# Mutating a minibinder against a Thermocrinis AAA ATPase

The target is an AAA ATPase from Thermocrinis, possibly a single domain of it.

Target sequence: MEGKSCPLCGGTGFVSKGKVVELCSCRFQNLDWFRLMGIPKRFFDAELDNYVPTTEKQKTALSICKLYAVNFDASKGEGLVLVGASQMGKTHLAVGILKTVYRLKQIKGLFFDTKDLFFRLGLLRDSEQRYQRLLLALLERPLLVLDDLGSEMLSDWRAEVLSHIITYRYNHLKSTIITTSYPLRRIGAEGLSLEERLSEGVVAKILQSSVEVRLS

Starting minibinder: MSIRLRAIVKLAERANAEKLDFSEENIREYAEELSQPGLTEEQAEEVIEGIIEAAKKKGLYKED

Modelled complex:
């Protein structure tokens, strides 16, 4: 942990008070905001700089994620689709992007596990104010991570809500990062794709505004 | 996909193939050049080649 601009700790996250080493106050500011972005506790320490790639695809994916985050422009509606097996580090990279964008650009992102998101929306369907508040955040936050999309077939209602979110964000140049185990479009005759699990129209909008990054 | 996103992908692929160091500080310099408004495909290619050449001249290689 070096090269940070914090004047108190020099980027280490720790300060000395005599013989005792304490957490720097800058860690509490960042920690509070990461919780509000919805970053899960398991990934609180995930950073782009501590992702450990073991394959050439993972090395390239890391480089793409770093360049994307440093070049992030909230007005462009540009996204990424991180594709790979569940142990390839897709979520680690997506969280690393959120943190880097917040640190460098002061842009507040939002993270949701897709299953948890639809579970929460389902619980709130009859709570008009809370449902609309959550939906508004999903539509308007400059950077949204939808983690583990396409892991199961969606009910009609969930598919409609997802289509609305993706279409709105596409039309209004809001940036979306998706992690998934499925490629956007079918490759050959094998396996399923997000196109088959979501819809052709939704995937077309994603492809027009995003790059697919394979980790495996 | 935008010219900017394609340039980011190509730069990442080139830097990885050349084993160049993409520390956050180095990336910030590259970000400014790729963020220029109105870049054409040809201008983006020239920016990418210039970035790679400059990094090689500075010896910014990854250490394994």
């Amino acid at each position: 942990m070096e090269g940070k601009s914090c004047p108190l700790c020099g980027g280490t996250g720790f300060v000395s008070k005599g013989k005792v080493v304490e957490l720097c106050s800058c860690r509490f500011q960042n920690l509070d905001w990461f919780r509000l972005m919805g970053i899960p506790k398991r990934f609180f320490d995930a950073e782009l700089d501590n992702y450990v790639p073991t394959t050439e695809k993972q090395k390239t994916a890391l480089s793409i994620c770093k360049l994307y985050a440093v070049n992030f422009d909230a007005s462009k509606g540009e996204g990424l689709v991180l594709v790979g097996a569940s142990q390839m580090g897709k979520t680690h990279l997506a969280v690393g992007i959120l943190k880097t964008v917040y640190r460098l650009k002061q842009i507040k992102g939002l993270f949701f596990d897709t299953k948890d998101l639809f579970f929460r929306l389902g619980l709130l369907r009859d709570s008009e104010q809370r449902y609309q508040r959550l939906l508004l955040a999903l539509l308007e936050r400059p950077l949204l991570v939808l983690d583990d999309l396409g892991s199961e077939m969606l009910s009609d209602w969930r598919a409609e809500v997802l289509s609305h979110i993706i279409t709105y964000r596409y039309n209004h140049l809001k940036s979306t990062i998706i992690t998934t185990s499925y490629p956007l479009r079918r490759i050959g005759a094998e396996g399923l794709s997000l196109e088959e699990r979501l819809s052709e129209g939704v995937v077309a909008k994603i492809l027009q505004s995003s790059v697919e990054v394979r980790l495996s | 996909m935008s010219i900017r996103l394609r340039a980011i992908v190509k730069l990442a692929e080139r830097a990885n193939a050349e084993k160049l160091d993409f520390s956050e500080e180095n990336i910030r310099e590259y970000a400014e050049e790729l963020s220029q408004p109105g870049l054409t495909e040809e201008q983006a290619e020239e920016v990418i080649e210039g970035i790679i050449e400059a990094a090689k001249k500075k010896g910014l290689y990854k250490e394994d």

Nothing here has been measured: all structures and outcomes are computed predictions.

## 1. E13D

Against the starting design, E13D is predicted to be tolerated, with no real change. Glu13, in the binder's first helix, only grazes the target's Thr60, and the shorter Asp does likewise with the same charge. Nearby, binder Asn16 trades a hydrogen bond to target Glu56 for one to Ser63. The starting design remains the best design so far.

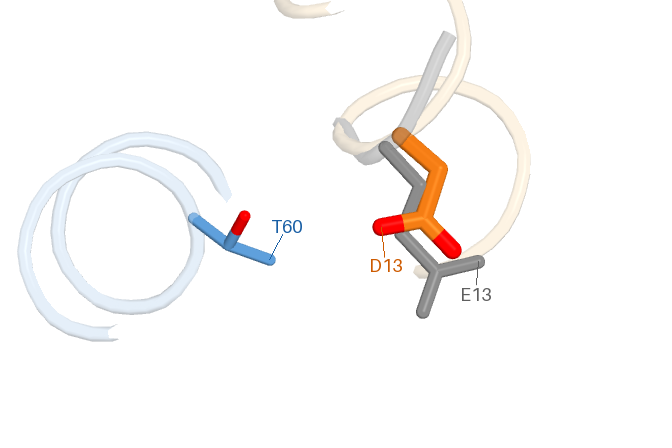
E13D beside target Thr60, with the old side chain in gray, the new one in orange and target residues in blue. Throughout, dashed lines are the polar contacts of just the one model drawn; the text goes by what most predictions agree on, which may be fewer bonds.

## 2. R4T+N16Y+E24D

The combination R4T+N16Y+E24D is predicted to be severely damaging and is discarded. It alters three polar attachments. In the binder's first helix, Arg4 forms a salt bridge with target Glu78 and hydrogen-bonds to the backbone of Asn71, while Asn16 hydrogen-bonds to target Glu56 and Thr60. In the second helix, Glu24 pairs with target Arg103. The mutant cannot be placed reliably, and any of the three changes could be responsible.

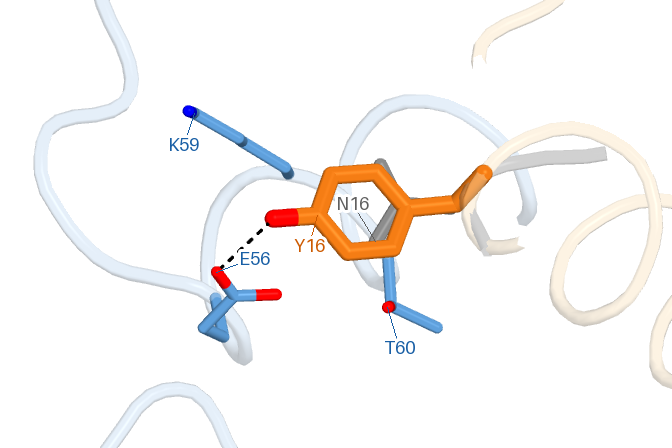
N16Y with target Glu56, Lys59 and Thr60.

## 3. A12V+I27T+R28H

A12V+I27T+R28H is predicted to be damaging, so it is not kept. Binder Ala12 rests against target Ser63 and Ile64, and Val additionally reaches Thr60. In the binder's second helix, the smaller, polar Thr27 gives up the hydrophobic contacts that Ile made with target Leu67 and Val70. His28 removes a positive charge near target Arg103 but makes no lasting contact. The binder shifts, perhaps through crowding at position 12 or lost packing at 27.

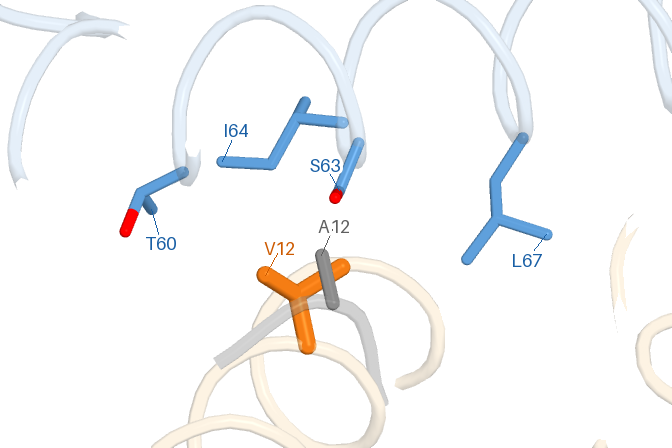
A12V with target Thr60, Ser63, Ile64 and Leu67.

## 4. L11F

On its own, L11F is predicted to be severely damaging. Leu11, in the binder's first helix, lies against target Leu67, and with Phe there is no dependable binding position. Both side chains are hydrophobic, so shape is the likely problem: a broad, rigid ring may not fit where leucine does. Leu11 stays.

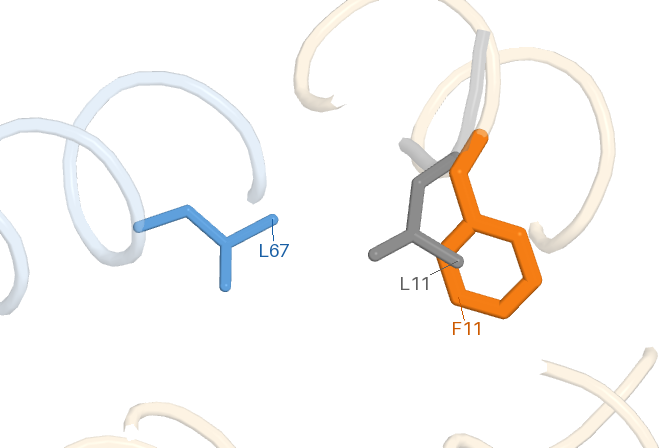
L11F next to target Leu67.

## 5. L5F+L11Y+A12T

Together, L5F+L11Y+A12T are predicted to be highly damaging and are dropped. All three enlarge side chains on the binder's first helix, where Leu5 sits against target Tyr68, Glu78 and Ser210, Leu11 against Leu67, and Ala12 against Ser63 and Ile64. The mutant's placement is uncertain. Tyr11 resembles the Phe of design 4 and might be enough to explain this, so we learn little about the other two.

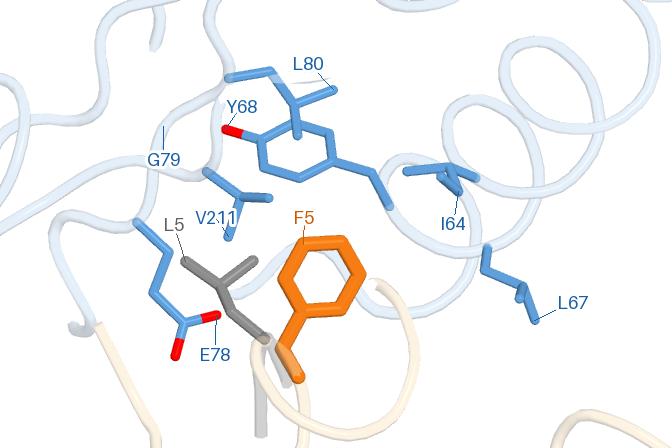
L5F among target Ile64, Leu67, Tyr68, Glu78, Gly79, Leu80 and Val211.

## 6. I8R

The single mutation I8R is predicted to be severely damaging. Ile8 projects from the binder's first helix onto target Leu67 and Asn71, and the Arg mutant finds no convincing position. A long, charged side chain is probably a poor substitute here, since burying a charge against leucine costs it favorable interactions with water. Ile8 is retained.

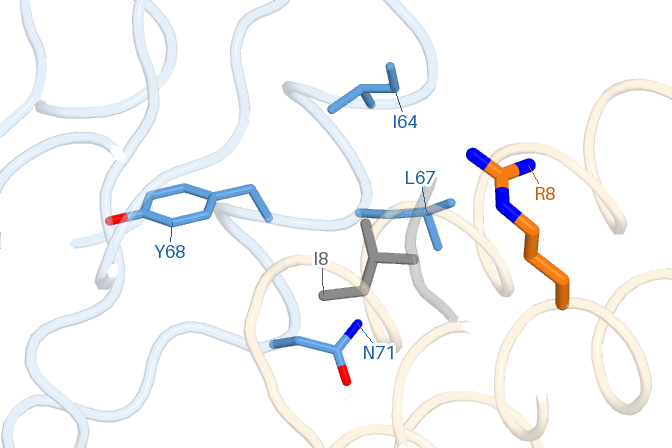
I8R laid onto the earlier design's pose, with target Ile64, Leu67, Tyr68 and Asn71.

## 7. A12G

A12G is predicted to be advantageous, and this becomes the best design so far. The methyl group of binder Ala12 touches target Ser63 and Ile64; with Gly, the binder's backbone hydrogen-bonds to Ser63 instead. Binder Glu13 and Asn16 now settle against target Thr60, and Met1 gains a contact with target Ser210. Glycine usually destabilizes a helix, but here removing the side chain seems to let the first helix sit closer to the target.

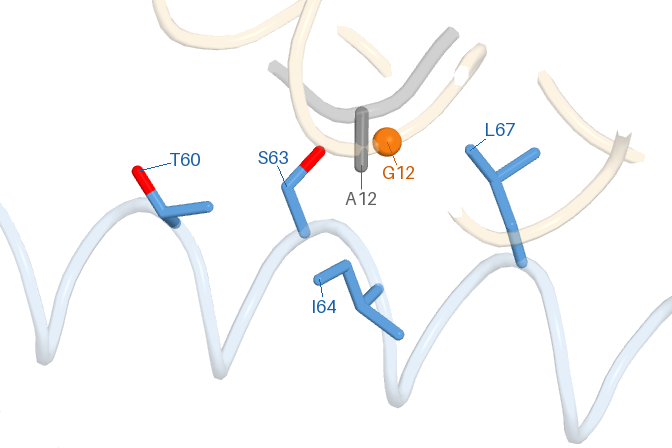
A12G with target Thr60, Ser63, Ile64 and Leu67.

## 8. E13A+N16Q+F22Y

Added to the Gly12 design, E13A+N16Q+F22Y is predicted to be highly damaging and is not carried forward. Binder Ala13 loses the contact with target Thr60, and Gln16 keeps none of Asn's contacts with Glu56, Lys59 and Thr60. The binder adopts a different pose altogether. Its loop residue 22, which as Phe touches target Leu67, now lies against target Arg27, Phe28 and Leu31 and hydrogen-bonds to the Arg27 backbone. New contacts evidently need not make up for those left behind.

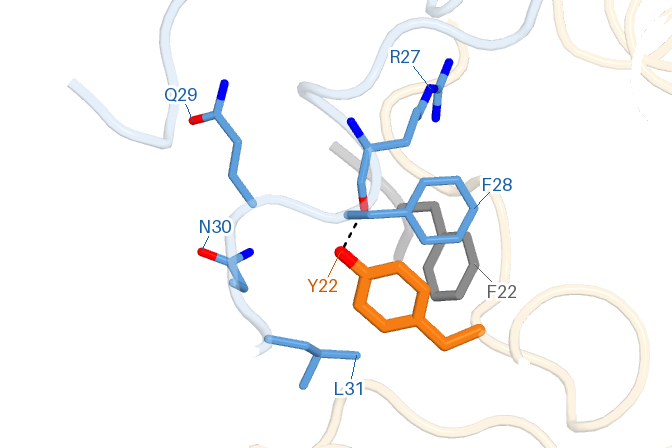
F22Y with target Arg27, Phe28, Gln29, Asn30 and Leu31, the old binder laid onto the new pose.

## 9. F22Y

Taken alone, F22Y is predicted to be damaging, though less so than the preceding triple mutation. Binder Tyr22 does not maintain Phe's contact with target Leu67. The binder shifts: its Ile51 and Lys58 meet the target, while Met1, Ser2 and Ile8 each lose a contact. The added hydroxyl may be hard to accommodate in the original arrangement. Phe22 stays, and the comparison suggests that E13A, N16Q or both add to the damage in design 8.

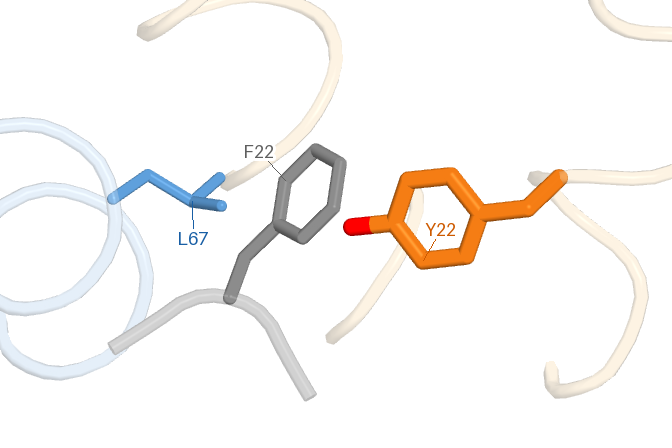
F22Y near target Leu67, the old binder laid onto the new pose.

## 10. G12D

For G12D, the predicted effect is severely damaging, and Gly12 is kept. The binder's backbone at this position hydrogen-bonds to target Ser63, but the Asp mutant cannot be docked with any certainty. Asp probably forces both bulk and charge into a very narrow gap. This fits the advantage of Gly over Ala, and the poor showing of the combinations containing Val12 or Thr12.

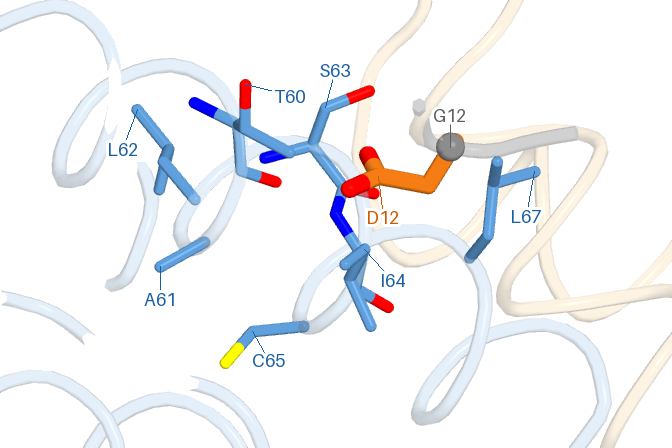
G12D laid onto the earlier design's pose, with target Thr60, Ala61, Leu62, Ser63, Ile64, Cys65 and Leu67.

## 11. R4K

R4K is predicted to be highly damaging and is rejected. Binder Lys4 keeps Arg's hydrogen bond to the backbone of target Asn71, but loses the salt bridge with Glu78. Binder Ser2 gains a backbone hydrogen bond to Glu78 while ceasing to rest against it. Arginine's longer side chain ends in a flat group with several hydrogen-bond donors, which probably lets it hold both partners at once. Conserving the charge is not enough.

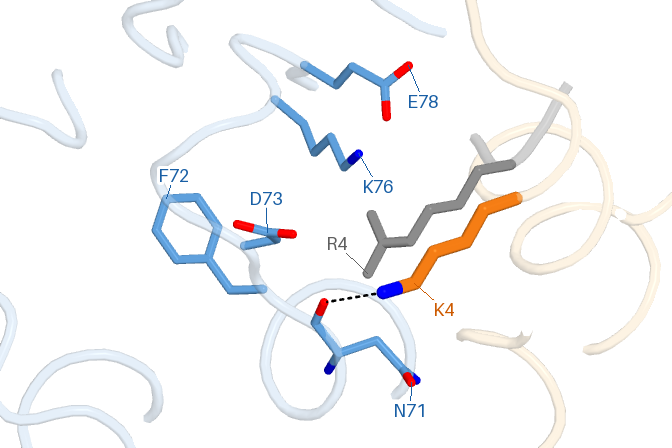
R4K with target Asn71, Phe72, Asp73, Lys76 and Glu78.

## 12. L5I+N16L+F22Y

The set L5I+N16L+F22Y is predicted to be severely damaging, with no reliable pose, and is dropped. Binder Leu5 fits against target Tyr68, Glu78, Ser210 and Val211; Ile branches closer to the backbone and may fit differently. Leu16 cannot make Asn's side-chain hydrogen bonds to target Glu56 and Thr60. F22Y is unfavorable even alone, and the shares of the other two cannot be separated.

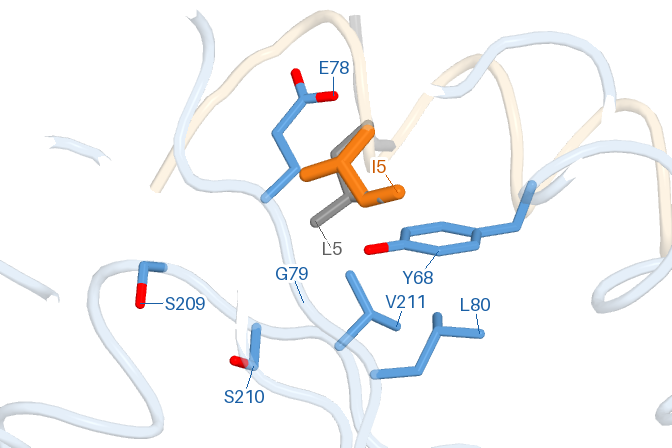
L5I among target Tyr68, Glu78, Gly79, Leu80, Ser209, Ser210 and Val211.

## 13. G12F+N16L+E49K

G12F+N16L+E49K is predicted to be highly damaging, so the best design so far is unchanged. Phe12 puts a large ring where the binder's backbone approaches target Ser63, and Leu16 again removes the polar group that binds target Glu56 and Thr60. Glu49, in the binder's third helix, has no persistent target contact to lose. The mutant's position is unresolved, and the two interface mutations are the likelier causes.

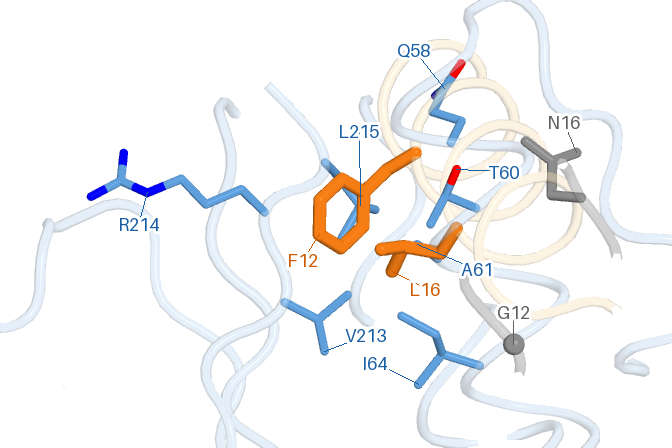
N16L and G12F laid onto the earlier design's pose, with target Gln58, Thr60, Ala61, Ile64, Val213, Arg214 and Leu215.

## 14. E13K+N26D+E32P

Relative to the Gly12 design, E13K+N26D+E32P is predicted to be advantageous, making this the best design so far. Binder Lys13 keeps Glu's contact with target Thr60 and also reaches Ile64, plausibly through the hydrocarbon part of its side chain. Positions 26 and 32, in the binder's second helix, make no sustained target contact before or after, though they could influence the fold. Binder Phe22 loses its contact with target Leu67, and Glu24 its contact with Leu104, so neither contact appears essential. Lys13 offers the most visible explanation, but no design tests it alone.

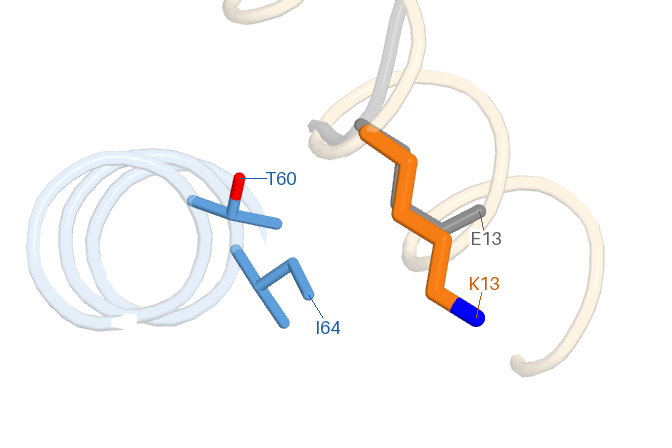
E13K with target Thr60 and Ile64.

## 15. G12F+E24I+I27M

On this new background, G12F+E24I+I27M is predicted to be severely damaging and is not adopted. Phe again occupies the tight spot opposite target Ser63. Binder Ile24 cannot form Glu's salt bridge with target Arg103, although it removes a negative charge near target Asp49. Flexible Met replaces binder Ile27, which lies against target Lys66, Leu67 and Val70. No trustworthy pose emerges, and Phe12 could be masking the effects of the other two.

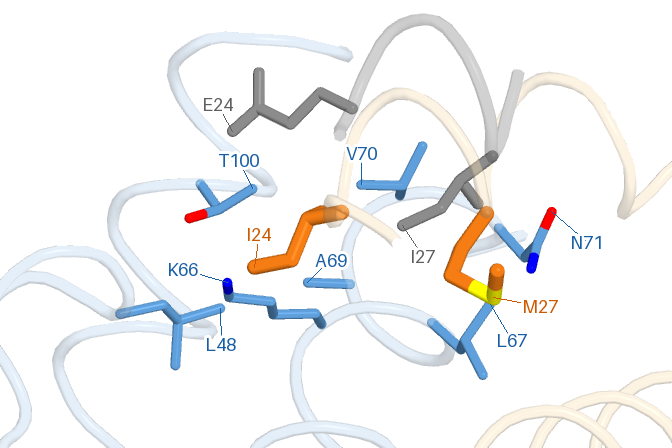
E24I and I27M laid onto the earlier design's pose, with target Leu48, Lys66, Leu67, Ala69, Val70, Asn71 and Thr100.

## 16. L5Y+N16D+R28Y

With L5Y+N16D+R28Y, the predicted effect is highly damaging, and the mutations are discarded. Binder Tyr5 may be too large for Leu's site against target Tyr68, Glu78, Ser210 and Val211. Asp16 cannot donate side-chain hydrogen bonds as Asn does, and may repel target Glu56. Binder Arg28 only brushes target Val70 and Leu104, so it has little contact to lose. With the mutant's placement in doubt, these explanations remain inferences.

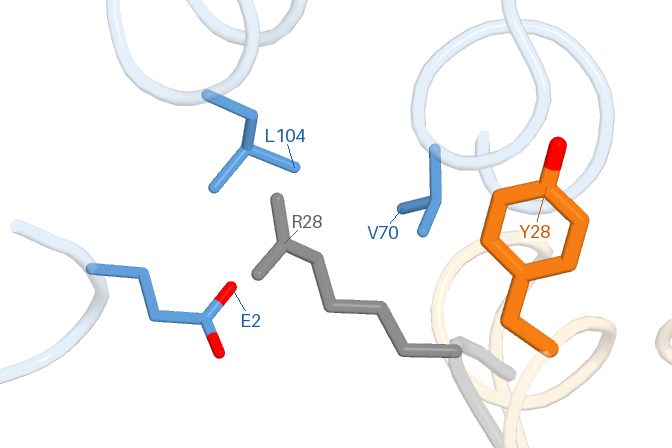
R28Y laid onto the earlier design's pose, with target Glu2, Val70 and Leu104.

## What the predictions favor

The best design overall is design 14, carrying A12G+E13K+N26D+E32P. It is predicted to be far better than the start, and its interface is modelled with confidence.

Final sequence: MSIRLRAIVKLGKRANAEKLDFSEEDIREYAPELSQPGLTEEQAEEVIEGIIEAAKKKGLYKED

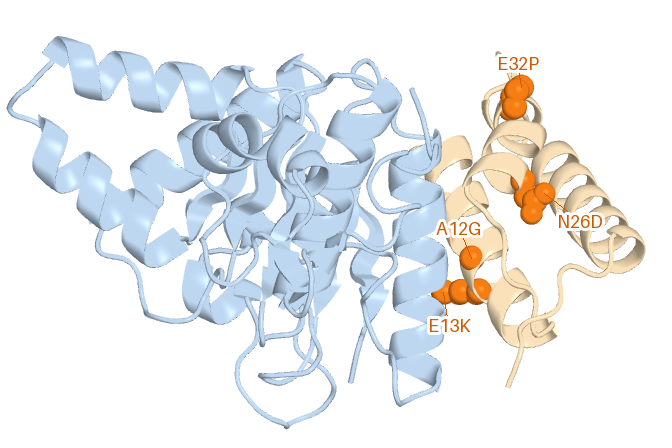
The final complex, with the target in pale blue, the binder in pale orange and side chains that differ from the start as orange spheres.

The predictions favor a binder whose first helix lies close against the target, with aliphatic side chains at its center. Binder Leu5, Ile8, Val9 and Leu11 cover target Ile64, Leu67, Tyr68 and Val211, and Ile27 extends this patch to Val70. Position 12 does best as Gly, with its backbone bonded to target Ser63. Lys suits position 13, although its benefit is seen only alongside Asp26 and Pro32.

Polar contacts frame this patch. At one end, binder Arg4 links target Asn71 and Glu78. At the other, Asn16 hydrogen-bonds to target Glu56 and Thr60; every design replacing it fares much worse, though always with other mutations present. Binder Asp21 and Glu24 supply negative partners for target Lys66 and Arg103.

The clearest things to avoid, each supported by a single mutation, are Lys at binder position 4, Arg at 8, Phe at 11, Asp at 12 and Tyr at 22. More broadly, the predictions favor keeping the polar anchors while adding neither bulk nor charge to the center of the interface.